Nanobody variants against a cyanobacterial DUF5331 domain-containing protein

The site on this DUF5331 domain-containing protein from Cyanobacteriota is largely helical, with leucines and isoleucines lying among aspartates and arginines. A binder has to displace water from the nonpolar side chains while leaving nearby charges solvated or paired. All structures and binding effects described here were predicted by computation, and none is an experimental observation.

Target sequence: MNIDQLRRSLKDRWLDYYEENRAWITRLSIWVSCDGQRRPSSSFILGALSTLEPRLIDLLPLIVDLSSHPDRIVVALGLNFDPDQELAQIKQLKADTPKYLPASATPEVKPRRPAEVDEACEGRIRTDRSPRPPR

Starting nanobody (VHH), 119 residues: EVQLVESGGGLVQAGGSLRLSCAASGFTVSKYAMGWYRQAPGKQRVVVASILPYGLTLQPDSVKGRFTISRDNAKNTVYLQMNSLKPEDTAVYYCAKFIVEKGKTFIHWGQGTQVTVSS

Computed backbone of the complex, before any changes:
Amino acid sequence: MNIDQLRRSLKDRWLDYYEENRAWITRLSIWVSCDGQRRPSSSFILGALSTLEPRLIDLLPLIVDLSSHPDRIVVALGLNFDPDQELAQIKQLKADTPKYLPASATPEVKPRRPAEVDEACEGRIRTDRSPRPPR
Amino acid sequence: EVQLVESGGGLVQAGGSLRLSCAASGFTVSKYAMGWYRQAPGKQRVVVASILPYGLTLQPDSVKGRFTISRDNAKNTVYLQMNSLKPEDTAVYYCAKFIVEKGKTFIHWGQGTQVTVSS
Repeated sequence: MNIDQLRRSLKDRWLDYYEENRAWITRLSIWVSCDGQRRPSSSFILGALSTLEPRLIDLLPLIVDLSSHPDRIVVALGLNFDPDQELAQIKQLKADTPKYLPASATPEVKPRRPAEVDEACEGRIRTDRSPRPPR
Repeated sequence: EVQLVESGGGLVQAGGSLRLSCAASGFTVSKYAMGWYRQAPGKQRVVVASILPYGLTLQPDSVKGRFTISRDNAKNTVYLQMNSLKPEDTAVYYCAKFIVEKGKTFIHWGQGTQVTVSS
């Protein structure tokens, strides 16, 4: 298993878990913004996945010791995305049985900037009077 | 006996690049998590890059993707490519082999190599 296969397995397991438990997860005060992605906190995601993917639990002691912040762990594992948006995209791809595949149908997973290692991932939700806090 | 021998350090101007090497003996680098630490004078040794099983790499925000860890299994060697070097990167750099026992991480250190970045 290589890192791409591990990331894919983690994404699939996280999205299955989230979709099944969405009704209560959305009511928890655990939602954060990290690099423009609205999602559950990194600790919540890692806690859920530690029970769902055995290969992650074997890595966690090293990952925690070697990372300065849980958000960086989530970014490194390829899990820094909005699960509602990701599920909607997946459902649309399945509903659009491929008569014409859009040129941009693939997820935009690009090493644009070293944002995956930037300090922008502090798990902060905007705290000013700007628009709507998460529900 | 486990040995880690670092090389490739030296003096470089800010903005420059260096590639550090860590030649390992007494074990197979592909079977263990490996890393690079640095220690500036009077400060604690801190991790700057690591490579874990499955090829997962980690690095702190302080190096912001300027550092890349890699390994060559045929040469049993781990590398640190350091780009866009800054004077604050001046430190002794150490190669590290990680051992995990019962959730605790233990480290076998190399001797270290000096990197000096002049402004």

Numbering ran sequentially along each chain, without an antibody scheme. Each step was compared with the parent, the best design at that point.

Step 1 was L56K, in the binder's CDR2, where leucine lay against target I3, I63 and A76. Carrying L56K, the binder was predicted to interact more weakly than the parent. The variant could not be placed reliably on the target. A charge among those nonpolar side chains was probably costly.

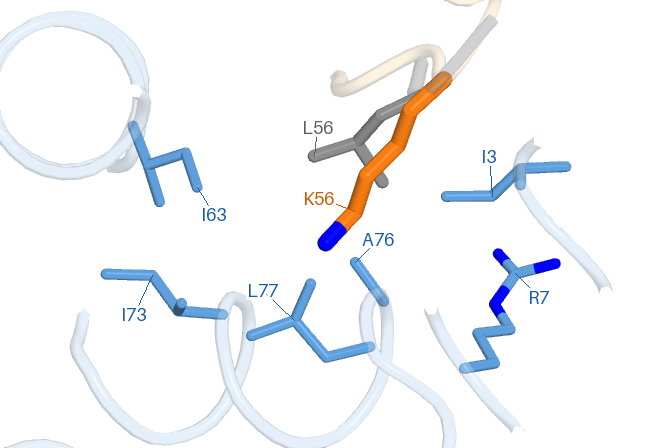
L56K laid onto the parent's pose, with the old side chain gray, the new one orange and target residues, including I3, I63 and A76, blue. The close-ups each come from a single predicted structure, whose polar contacts are dashed; the text follows the consensus of the predictions, so the two can differ.

Step 2, L56M, replaced the same leucine with a flexible, uncharged side chain. The substitution destabilized the modelled complex, and no dependable pose emerged. Nonpolar character alone seemed insufficient, suggesting that leucine's branched shape mattered.

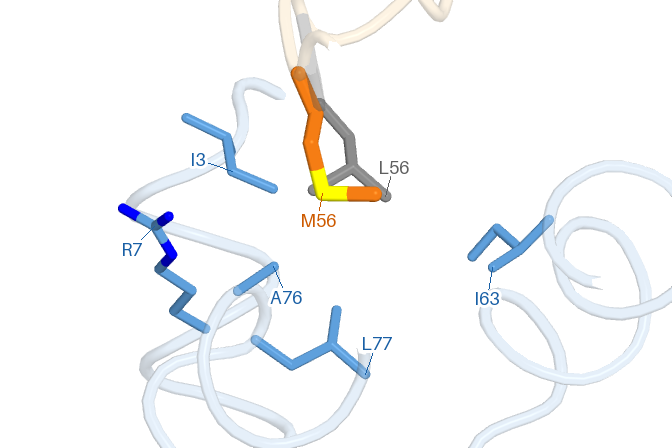
L56M with target I3, R7, I63, A76 and L77.

Step 3 made L58M at a CDR2 leucine that rested on target L66. With this change, the complex was expected to form less readily. Its geometry was uncertain, though methionine may have lost more conformational freedom on binding.

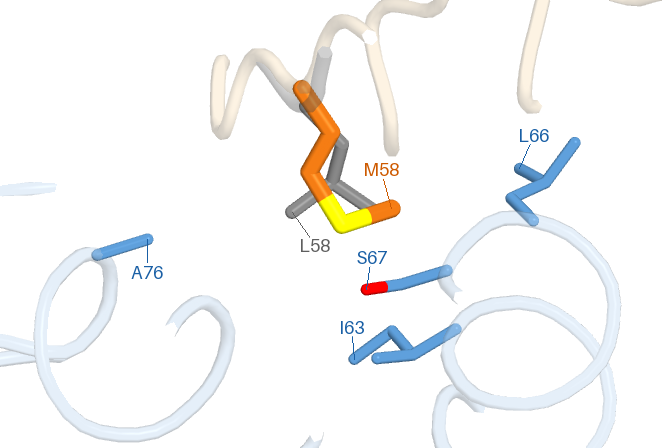
L58M with target I63, L66, S67 and A76.

Step 4 was Q59Y, at a CDR2 glutamine with no consistent target contact. The variant's predicted interaction roughly matched the parent's. The tyrosine only grazed target R72, while binder Y54 gained packing on target I3 and binder T105 on target L62. These additions apparently counted for little, and the parent was retained.

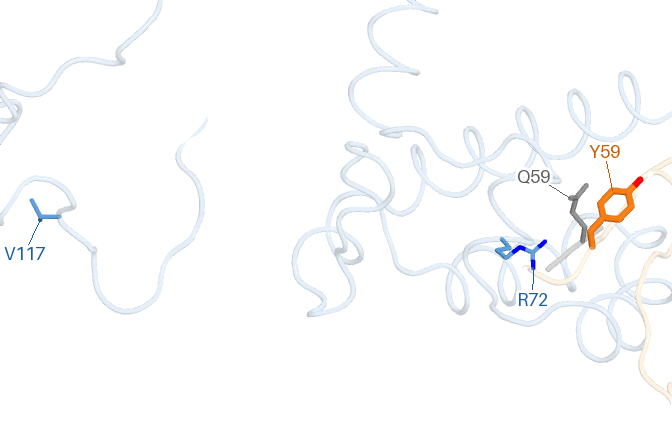
Q59Y with target R72 and V117.

Step 5, Y54G, removed a CDR2 side chain that met target M1, L6, R55 and L59, at a residue whose backbone hydrogen-bonded to that of target I3. The computed outcome was a less stable complex, with no trustworthy pose. Glycine presumably gave up the packing and loosened the loop.

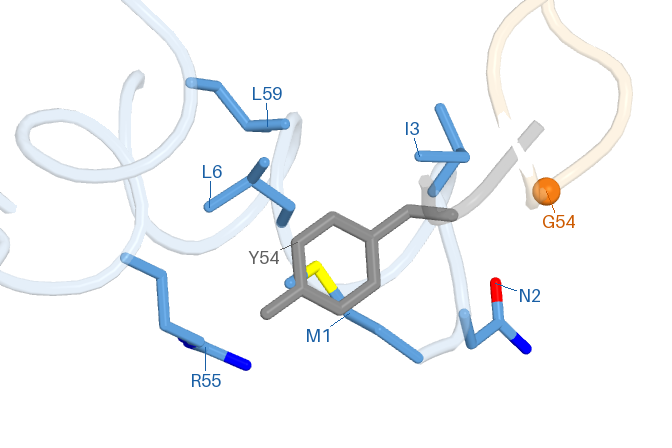
Y54G with target M1, I3, L6, R55 and L59.

Step 6, L56R, returned to the leucine beside target I3, I63 and A76. With arginine there, the complex was predicted to form less readily. Its contacts could not be assigned, but as with lysine, a long charged side chain probably suited this nonpolar patch poorly.

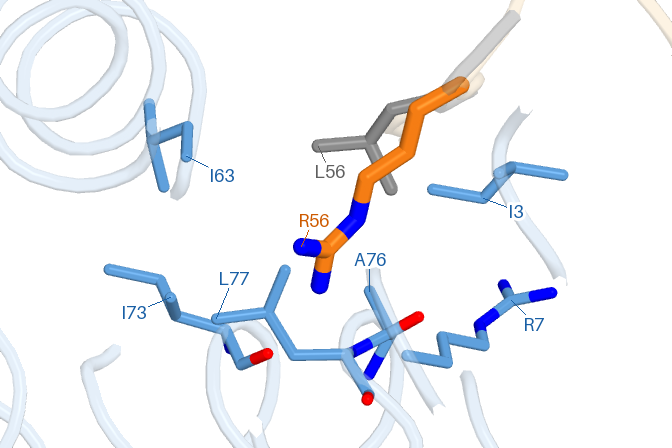
L56R laid onto the parent's pose, near target I3, R7, I63 and A76.

Step 7, L56Y, offered that same patch an aromatic ring. Carrying it, the binder had a weaker modelled interaction than the parent and no well-defined placement. Every replacement tried at binder position 56 reached farther than leucine, so limited room was a plausible common cause.

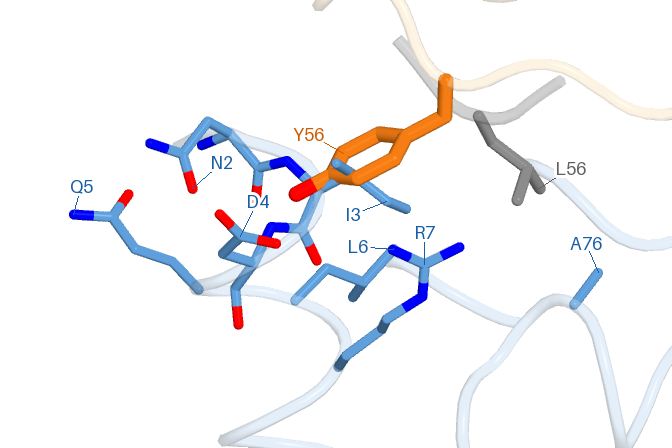
L56Y laid onto the parent's pose, near target I3, L6, R7 and A76.

Step 8 made F98W in CDR3, where phenylalanine contacted target L62 and L66. The substitution was predicted to destabilize the complex. No reliable structure was obtained, but the larger indole may have fitted poorly against those leucines.

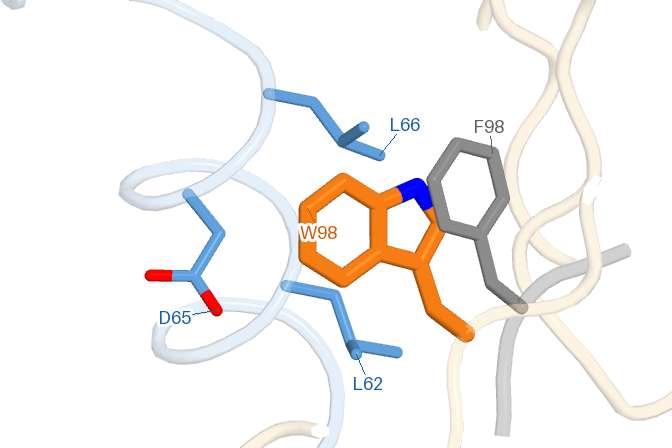
F98W with target L62, D65 and L66.

Step 9, Y54M, replaced the tyrosine lying on target M1, L6, R55 and L59. The complex was expected to form about as readily as before, and the parent stayed. Methionine preserved the backbone hydrogen bond to target I3 and packed against I3 and L6, although binder P53 lost contact with target L59. Set beside glycine, this suggested that the position needed a substantial side chain, though not necessarily a ring.

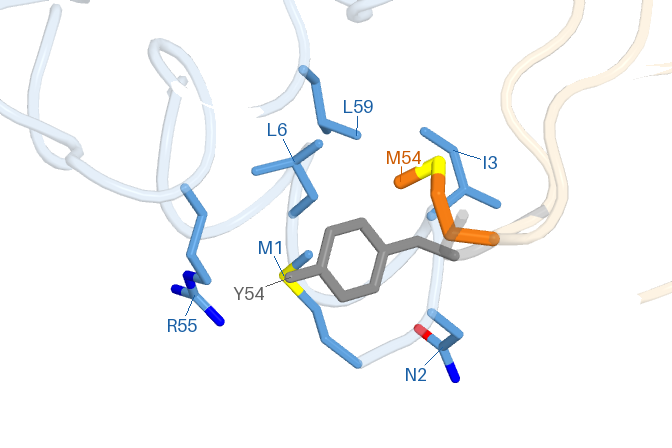
Y54M with target M1, I3, L6, R55 and L59.

Step 10 was T105R, at a CDR3 threonine hydrogen-bonded to target D65. The binder carrying arginine had a weaker predicted interaction than the parent. Its pose was unresolved, leaving no evidence of a salt bridge to D65. Arginine may have been too long or too polar for a spot bordered by target P61 and L62.

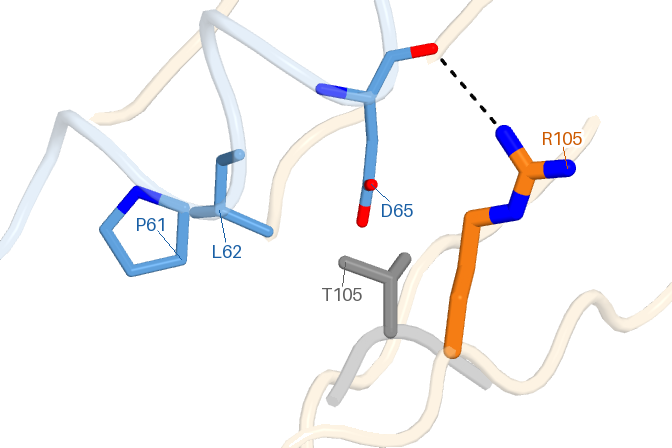
T105R with target P61, L62 and D65.

Step 11, P53W, changed a CDR2 proline that touched target L59. It left the computed stability of the complex essentially unchanged and was not kept. Tryptophan reached both target L59 and L62, but the added packing may have been offset by losing proline's rigidity.

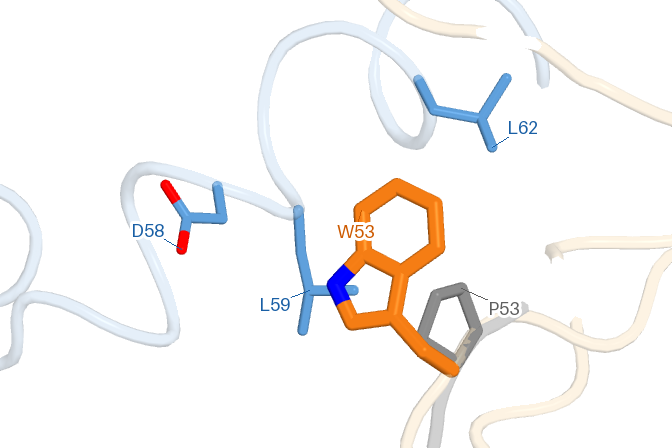
P53W with target D58, L59 and L62.

Step 12 made T57I, at a CDR2 threonine without any persistent target contact. The complex was predicted to form more readily, and this variant became the parent. Isoleucine made no lasting contact either, so direct interactions did not explain the gain. An effect on loop conformation was one possibility.

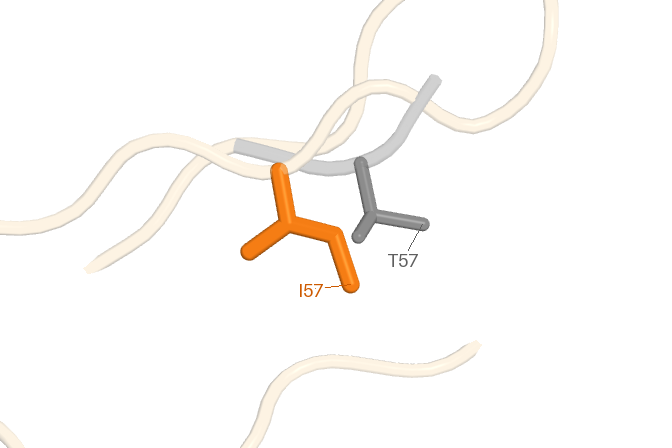
T57I, with no target residue near enough to be drawn.

Step 13 was L58H, at a leucine that in the new parent sat against target I63. Carrying histidine, the binder was predicted to interact far more weakly, and it could not be positioned with confidence. The polar imidazole was probably a poor partner for the target's hydrocarbon side chains.

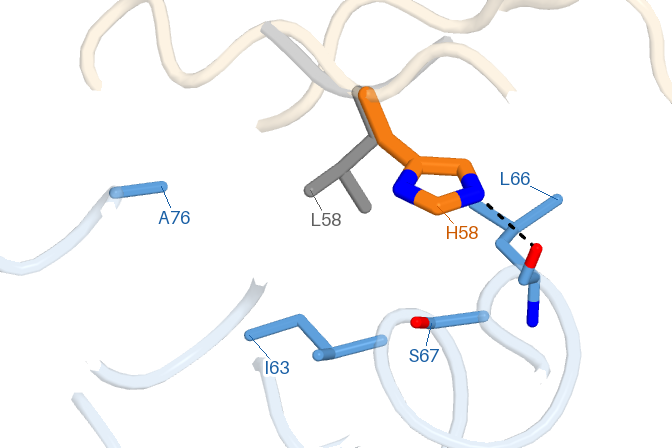
L58H with target I63, L66, S67 and A76.

Step 14, L58W, put a larger ring in place of the same leucine on target I63. The substitution stabilized the modelled complex and was carried forward with T57I. Tryptophan spanned target I63, L66, S67, R72, I73 and A76. Elsewhere, binder P53 gained packing on target D58 and L62, and binder Y54 gained a hydrogen bond to target D58. Binder L52 lost target I63, and binder L56 lost target A76 and L77. The broad indole surface and the new contacts nearby seemed to outweigh those losses.

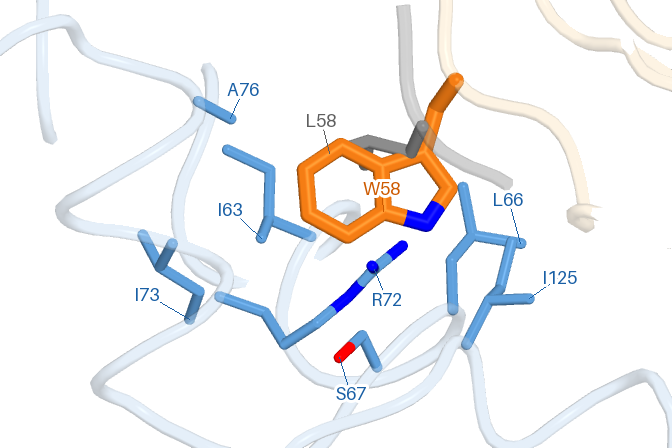
L58W with target I63, L66, S67, R72, I73 and A76.

Step 15 made T105V, at a threonine that now touched target L62 as well as hydrogen-bonding to target D65. With valine, the complex was expected to form more readily, and the substitution joined the parent. Valine packed against target P61, L62 and D65 without the hydrogen bond. It keeps threonine's branched shape but has a methyl in place of the hydroxyl, so compact nonpolar packing appeared to be worth more here, consistent with the arginine result.

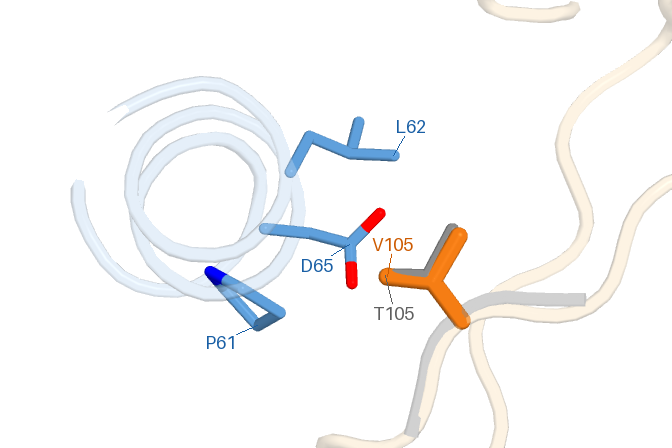
T105V with target P61, L62 and D65.

Step 16, W58D, replaced the binder tryptophan that covered target I63, L66, S67, R72, I73 and A76. The variant's predicted interaction was far weaker than the parent's, with no credible pose. Aspartate probably both left that surface uncovered and brought a charge close to nonpolar groups, despite the nearby target R72.

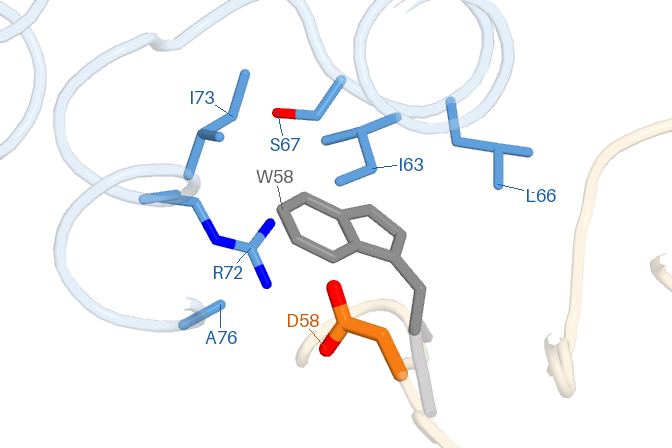
W58D laid onto the parent's pose, near target I63, L66, R72 and I73.

Step 17 was L52T, at a CDR2 leucine in contact with target L62 and L66. It greatly destabilized the computed complex and left the binding geometry undetermined. The shorter, more polar threonine probably could not bridge those target leucines.

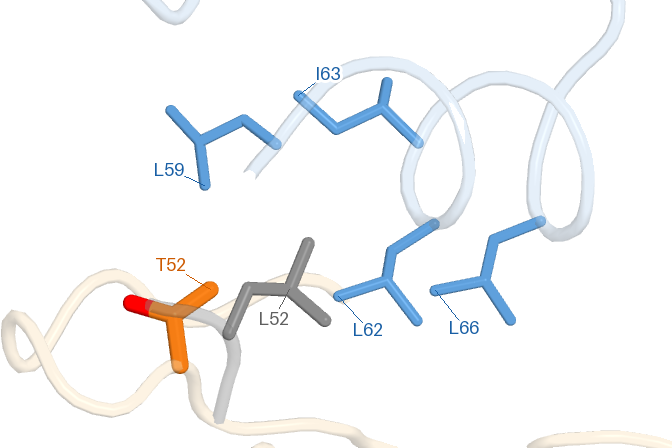
L52T laid onto the parent's pose, near target L59, L62, I63 and L66.

Step 18, W58L, restored the starting residue where tryptophan had stretched from target I63 and L66 to R72 and A76. The complex was predicted to form far less readily. Leucine held only target I63 and L66, and binder P53 and Y54 lost their contacts with target D58, including the hydrogen bond. This suggested that tryptophan both covered its own patch and helped seat the rest of CDR2.

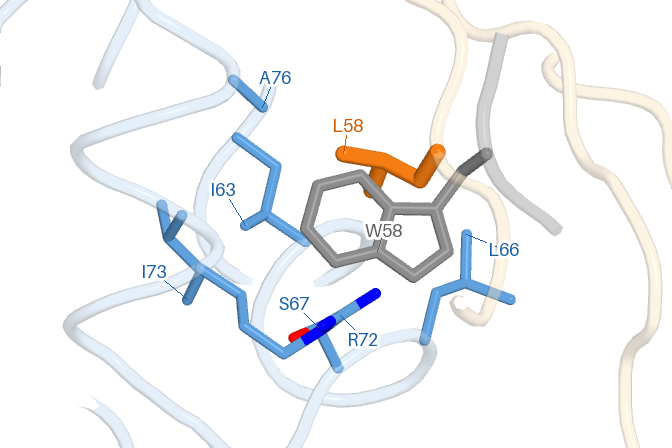
W58L with target I63, L66, S67, R72, I73 and A76.

The best design overall was T57I+L58W+T105V. Its predicted binding was far better than that of the start, and its interface was modelled with moderate confidence.

Final sequence: EVQLVESGGGLVQAGGSLRLSCAASGFTVSKYAMGWYRQAPGKQRVVVASILPYGLIWQPDSVKGRFTISRDNAKNTVYLQMNSLKPEDTAVYYCAKFIVEKGKVFIHWGQGTQVTVSS

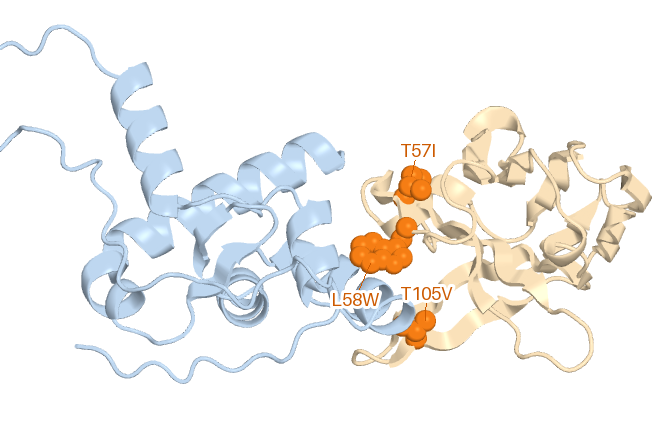
The whole final complex, with the target pale blue, the binder pale orange and the side chains of T57I+L58W+T105V as orange spheres.

The predictions favored a mostly nonpolar binder surface fitted closely to target L59, L62, I63 and L66, with CDR2 carrying much of the interface. On the binder, they favored tryptophan at 58 for broad coverage and leucine at 52 and 56. Position 54 called for a sizeable side chain, tyrosine or methionine, alongside its backbone hydrogen bond to target I3. Proline and tryptophan served about equally at 53, and isoleucine was preferred at 57 without an evident contact. In CDR3, phenylalanine at 98 and a compact valine at 105 were preferred. Binder A33, V47 and V100 added packing but were never varied.

The predictions argued against charge at binder positions 56, 58 and 105, against the polar replacements threonine at 52 and histidine at 58, and against glycine at 54. They also disfavored methionine at 56 or 58, a return to leucine at 58, and extra bulk at 56 or 98. A larger side chain improved predicted binding clearly at 58, where the indole had more target surface to cover, but size alone was no general guide.